Biochemist: The target is tubulin-specific chaperone A from Mesangiospermae.

Target sequence: MATLRNLKIKTSTCKRIVKELRSYEKEVEKEAAKTANMKENGADPYDLKQQENVLAESRMMVPDCHKRLETALADLKATLVL

Starting minibinder: LRELIRKAADLAAALLANLKAGSGKDKVDDVARKLKHQVFGVYRAAPPENEELDDIADGVIDAMNDDDPAEAFSKVSDEEKQSFIDRFRSLA

Computed backbone of the complex, before any changes:
């Protein structure tokens, strides 16, 4: 039988993913600004390449979090319908 | 899970060591970013009902969401930083 505990667990999962998503969105903003400043200031090409890799990694995490959130919300919704 | 928590503790210790050494902002920010990513990995592996883990992870993430994580962590006392390391290690 589905329990209040099951609903609590699934709600907590969604809350964790939202926190993750917000944190990576902020990270993308910060790393994009840093990358832009490095380009404007003529940063060393090796340092700029490393920074671009950091930014690309952060950008990939946002869609991954969206996918995980969609799955977790669907699971929570399914539990509520039962 | 135990291994992921231990890695988080090791990264927290590395952050403290870099702050004490007076490492450059870029180095400190890089270690802090890696710690944040490791903490999110622990979130994914841990059961959502682990409140002690959630409390520790939330504290670390809140400190790192500052625009300048190196400055934010420099304001935290060495005792508080060590407490984060010890709490992570106790859960491993």
């Amino acid at each position: 039988m589905a329990t209040l505990r099951n609903l609590k667990i699934k709600t907590s999962t969604c809350k964790r993913i939202v926190k993750e998503l917000r944190s990576y969105e902020k990270e993308v903003e910060k790393e994009a600004a840093k990358t832009a400043n490095m380009k404007e200031n003529g940063a060393d090409p090796y340092d700029l390449k490393q920074q671009e890799n950091v930014l690309a990694e952060s950008r990939m995490m946002v869609p991954d979090c969206h996918k995980r959130l969609e799955t977790a919300l669907a699971d929570l919704k399914a539990t509520l319908v039962l | 899970l135990r291994e992921l928590i231990r890695k988080a503790a090791d990264l927290a210790a590395a952050l403290l060591a870099n702050l004490k050494a007076g490492s450059g902002k870029d180095k400190v920010d890089d270690v802090a970013r890696k710690l944040k990513h490791q903490v999110f990995g622990v979130y994914r592996a841990a059961p959502p009902e682990n409140e002690e883990l959630d409390d520790i992870a939330d504290g670390v993430i809140d400190a790192m969401n500052d625009d300048d994580p190196a400055e934010a962590f420099s304001k935290v006392s060495d005792e508080e930083k060590q407490s984060f390391i010890d709490r992570f290690r106790s859960l491993a």

All structures here are computed, so every effect on binding is a prediction, not a measurement.

What does the binder mutation F40R do?

Structural biologist: The modelled interface deteriorates sharply. Phe40, on binder helix 2, rests against the target's Glu20, Ser23 and Tyr24. The arginine mutant cannot be placed reliably, so its contacts are unknown, but the ring probably serves as an anchor.

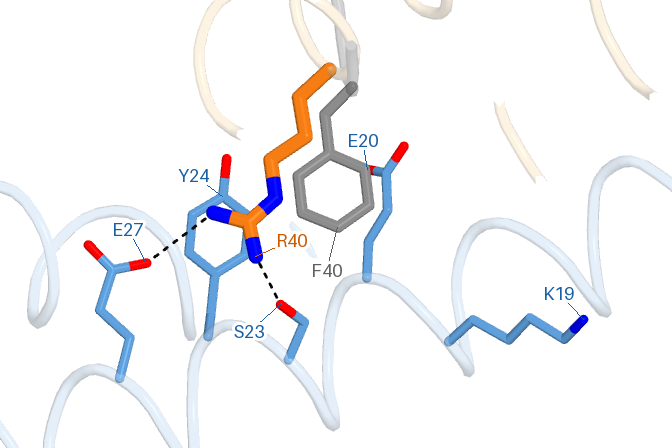
F40R, with the old side chain gray, the new one orange, and target residues including Glu20, Ser23 and Tyr24 blue. Throughout, dashed lines are the polar contacts of just the one model drawn; the text counts only contacts that most of the models share.

Biochemist: What about D67F, in the loop after helix 3?

Structural biologist: The modelled interface improves, making this mutant the running best. Aspartate only grazes the target's Lys26 and Lys30, while phenylalanine lies against Glu29 and Lys30. Binder Asp29 gains a salt bridge to Lys30, although binder Pro47 and Glu49 lose their links to target Arg16 and Arg5.

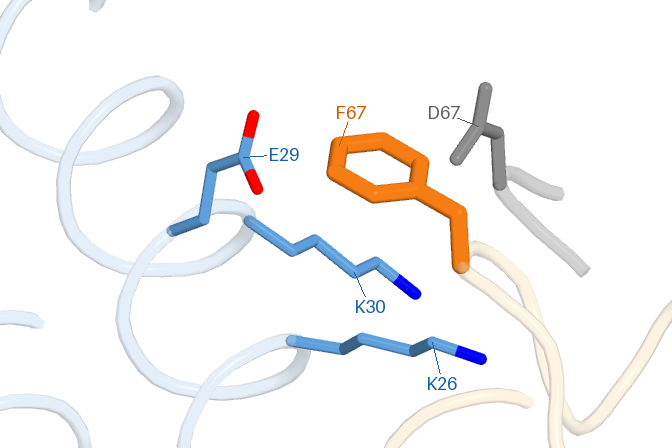
D67F beside target Lys26, Glu29 and Lys30.

Biochemist: And D54L, on helix 3?

Structural biologist: It greatly improves the modelled interface and is carried forward. Both side chains touch target Arg16, which now also forms a salt bridge with binder Asp58. Leucine may cover the arginine's hydrocarbon stem while Asp58 pairs with its charged tip.

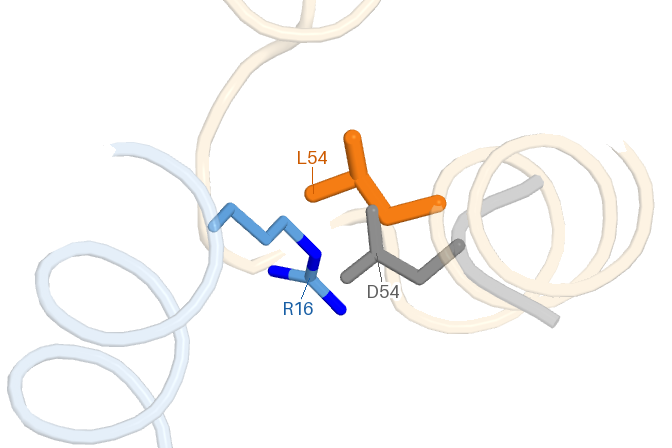
D54L beside target Arg16.

Biochemist: How does H37R fare on helix 2?

Structural biologist: The modelled interface deteriorates severely. Histidine fits against target Tyr24 and Glu27, hydrogen-bonding to the latter. Arginine keeps the Tyr24 contact, forms salt bridges with target Glu27 and Glu57, and hydrogen-bonds to Ser58. These attractive-looking contacts don't explain the result.

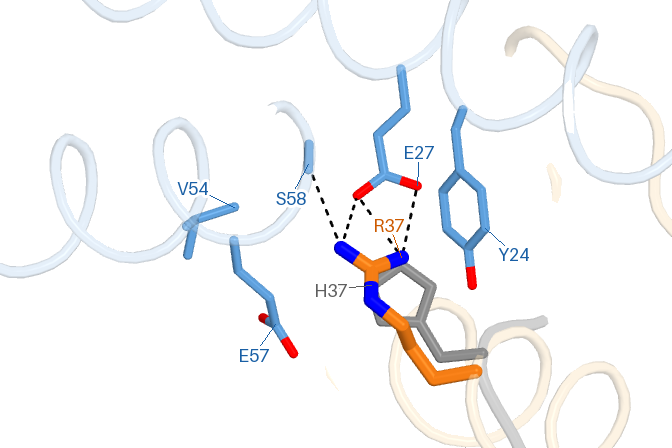
H37R among target Tyr24, Glu27, Glu57 and Ser58.

Biochemist: And H37F at the same position?

Structural biologist: Here too the modelled interface deteriorates, though less. Phenylalanine still meets target Tyr24 and Glu27 but cannot supply histidine's hydrogen bond. New links from binder Arg33 to target Glu27 and binder Asp66 to target Ser23 apparently don't compensate.

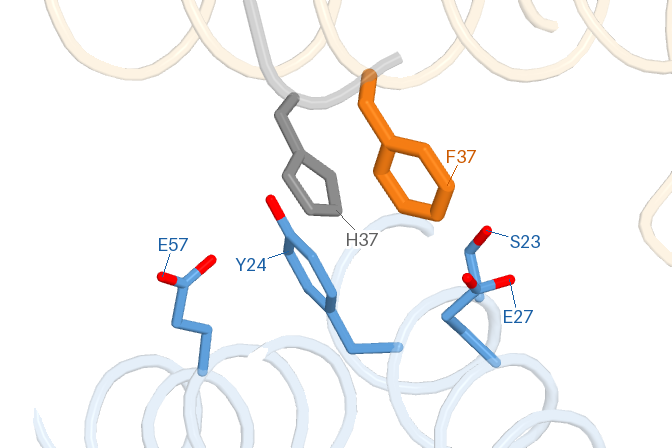
H37F near target Ser23, Tyr24 and Glu27.

Biochemist: What if F67D restores the loop's aspartate?

Structural biologist: The modelled interface is essentially unchanged, and Phe67 stays. A backbone hydrogen bond with target Lys30 replaces the ring's packing against Glu29 and Lys30. Phenylalanine's earlier advantage may depend on context, since the binder now carries Leu54.

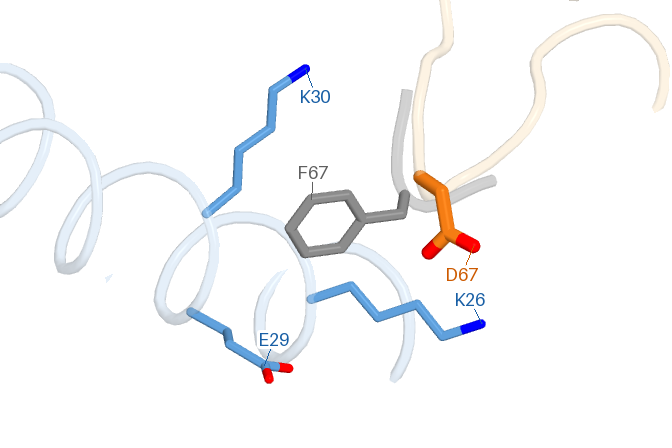
F67D beside target Lys26, Glu29 and Lys30.

Biochemist: Back on helix 2, what does H37L do?

Structural biologist: It causes a large deterioration in the modelled interface. Leucine touches target Tyr24 but gives up Glu27. Binder Lys36 also loses its bridge to Glu27, and binder Arg33 comes away from target Glu27 and Val54. Histidine may therefore help organize its neighbours.

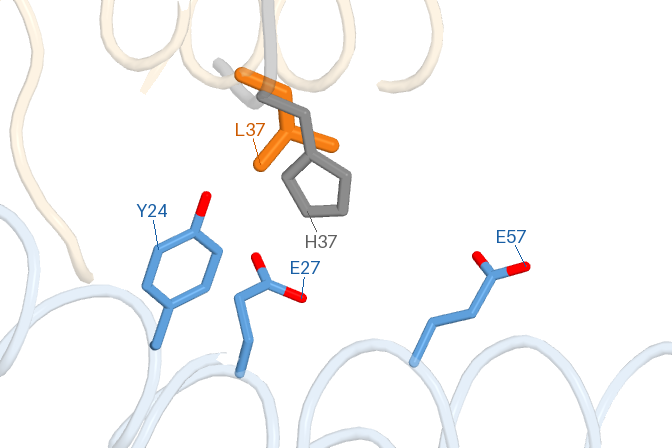
H37L near target Tyr24, Glu27 and Glu57.

Biochemist: And next door, K36H?

Structural biologist: The modelled interface deteriorates. Lysine hydrogen-bonds to target Ser23 and pairs with Glu27, whereas histidine merely brushes Ser23. Being shorter and mostly uncharged, it is probably ill suited to holding both.

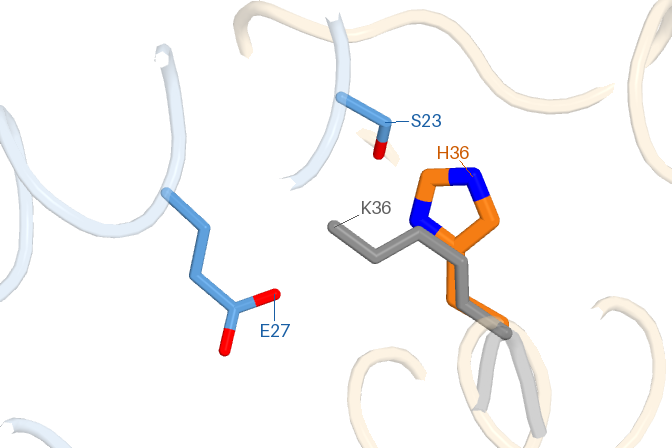
K36H beside target Ser23 and Glu27.

Biochemist: What happens with F67Q in the loop?

Structural biologist: The modelled interface holds steady. Glutamine preserves the contact with target Glu29 but not Lys30, again suggesting that the ring is dispensable in this setting. The running best keeps phenylalanine.

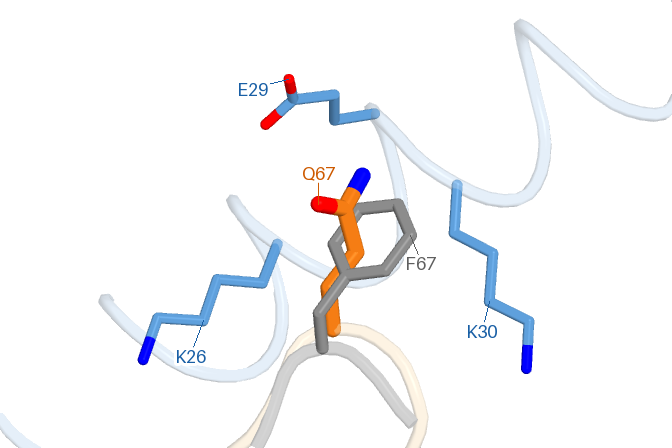
F67Q near target Lys26, Glu29 and Lys30.

Biochemist: How about the adjacent mutation, D66G?

Structural biologist: With glycine the modelled interface improves, and this becomes the running best. Aspartate has no consistent target partner, and glycine scarcely reaches target Lys26, but binder Phe67 now settles against that lysine. Glycine's backbone freedom may let the loop sit more comfortably.

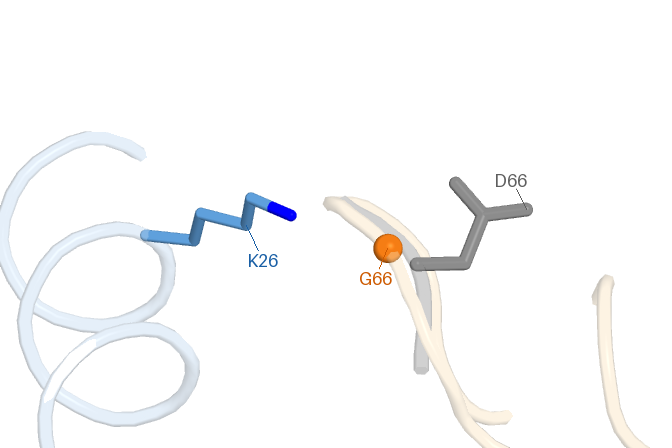
D66G beside target Lys26.

Biochemist: What does P48L do, in the loop between helices 2 and 3?

Structural biologist: This mutant's modelled interface deteriorates. Either residue contacts target Ile9, but the salt bridge from binder Glu51 to target Lys8 disappears. Proline's rigidity may help position the loop and the start of helix 3.

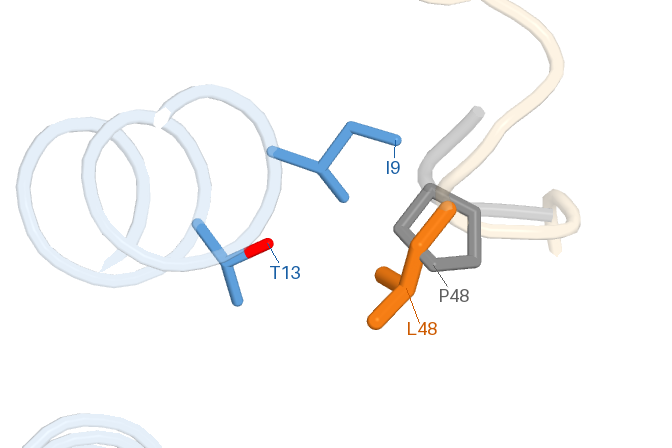
P48L near target Ile9 and Thr13.

Biochemist: And L54W on helix 3?

Structural biologist: The modelled interface deteriorates markedly. Tryptophan lies against target Arg16 as leucine does, but binder Glu51 loses its bridge to target Lys8. The bulky ring plausibly pushes this end of the helix out of place.

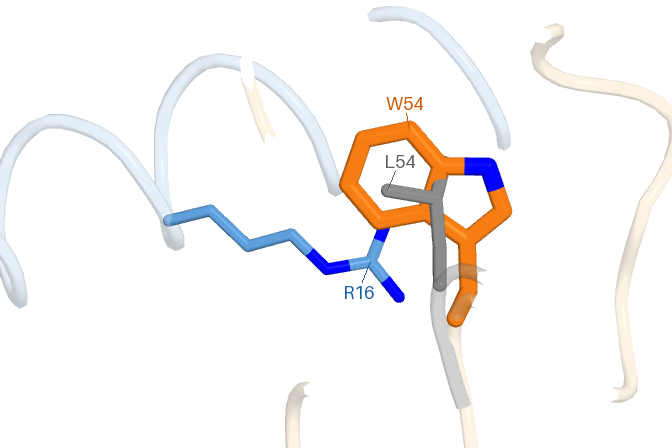
L54W beside target Arg16.

Biochemist: What about the loop mutation D68N?

Structural biologist: It leaves the modelled interface much as it is, so Asp68 remains. Its salt bridge with target Lys30 dwindles to a glancing contact with neutral asparagine. That bridge seems to add little, as is common for charge pairs exposed to water.

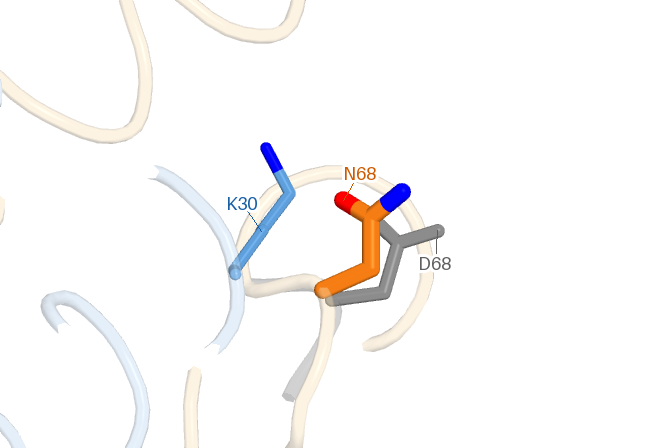
D68N beside target Lys30.

Biochemist: How does I61E turn out on helix 3?

Structural biologist: The modelled interface deteriorates. Glutamate retains isoleucine's packing against target Lys19 and adds a salt bridge, while binder Tyr43 and Asp58 also engage that lysine. Binder Phe67 shifts from target Lys26 to Lys30. The contacts offer no clear explanation, though stripping water from glutamate may cost more than the new bonds repay.

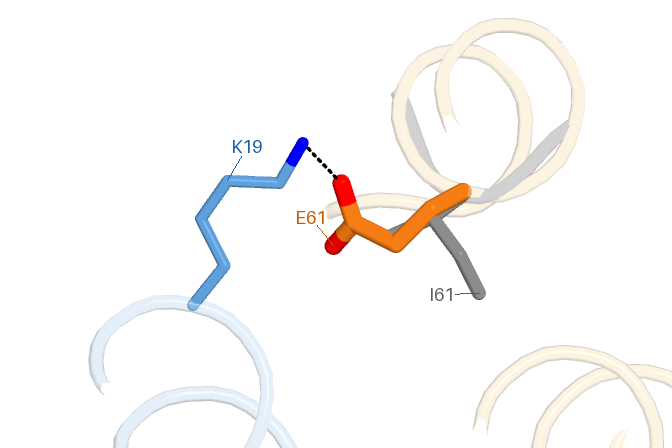
I61E beside target Lys19.

Biochemist: And D29L, on helix 2?

Structural biologist: Leucine makes the modelled interface deteriorate. It hardly touches target Lys30, with which aspartate forms a salt bridge. Binder Asp26 also loses its bridge to target Lys34, and binder Ile61 its contact with target Lys19, suggesting a wider shift in fit.

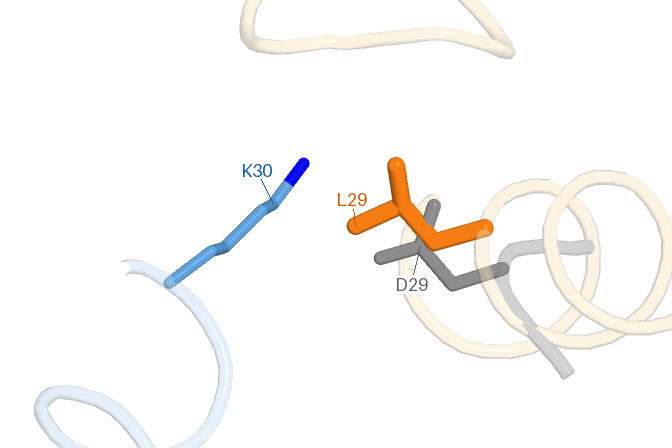
D29L beside target Lys30.

Biochemist: What does R44K do, farther along that helix?

Structural biologist: There is no appreciable change in the modelled interface, and Arg44 stays. Lysine trades a salt bridge with target Glu20 for one with Asp64, and binder His37 gains a hydrogen bond to target Glu57. Both arginine and lysine lie against the target's similarly charged Arg68, so any repulsion probably persists.

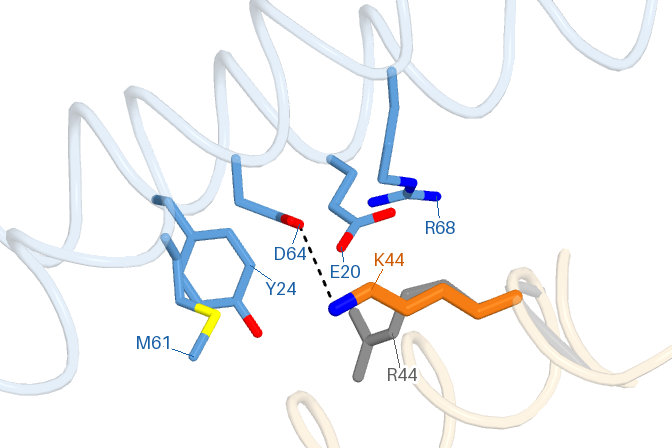
R44K among target Glu20, Asp64 and Arg68.

Biochemist: And L54R on helix 3?

Structural biologist: The modelled interface deteriorates steeply. Arginine still contacts target Arg16, but places a positive charge beside it, making repulsion a likely cause. Binder Glu51 loses its bridge to target Lys8, and new contacts between binder His37 and target Glu57 apparently cannot make up the difference.

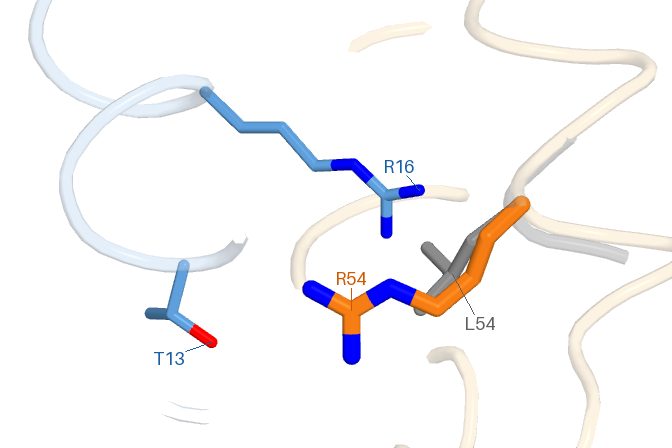
L54R near target Thr13 and Arg16.

Biochemist: Which design is best overall?

Structural biologist: The one combining D54L, D66G and D67F. Its modelled interface is greatly improved over the start and is predicted with confidence.

Its sequence: LRELIRKAADLAAALLANLKAGSGKDKVDDVARKLKHQVFGVYRAAPPENEELLDIADGVIDAMNGFDPAEAFSKVSDEEKQSFIDRFRSLA

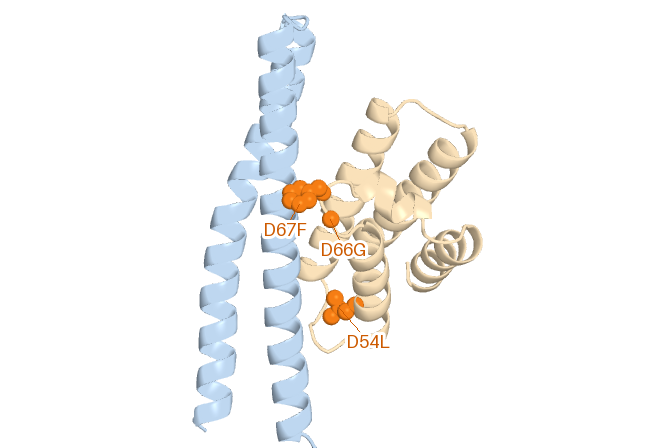
The final complex, with the target pale blue, the binder pale orange and side chains that differ from the start as orange spheres.

Biochemist: So what does this target want from a binder?

Structural biologist: The predictions favor nonpolar packing against its long charged side chains, supported by well-placed polar partners. On binder helix 2, that means aromatic Phe40, His37 to both pack and hydrogen-bond, positive Lys36 facing target Glu27, and negative Asp29 facing target Lys30. On helix 3, they favor medium-sized nonpolar residues, with Leu54 against target Arg16 and Ile61 against target Lys19. In the binder's loops, they prefer rigid Pro48 and flexible Gly66, while positions 67 and 68, like 44 on helix 2, allow some variation.

The predictions argue against charge or great bulk at binder position 54, arginine at 40, glutamate at 61, and every tested replacement for His37. An added salt bridge alone is no assurance of better predicted binding.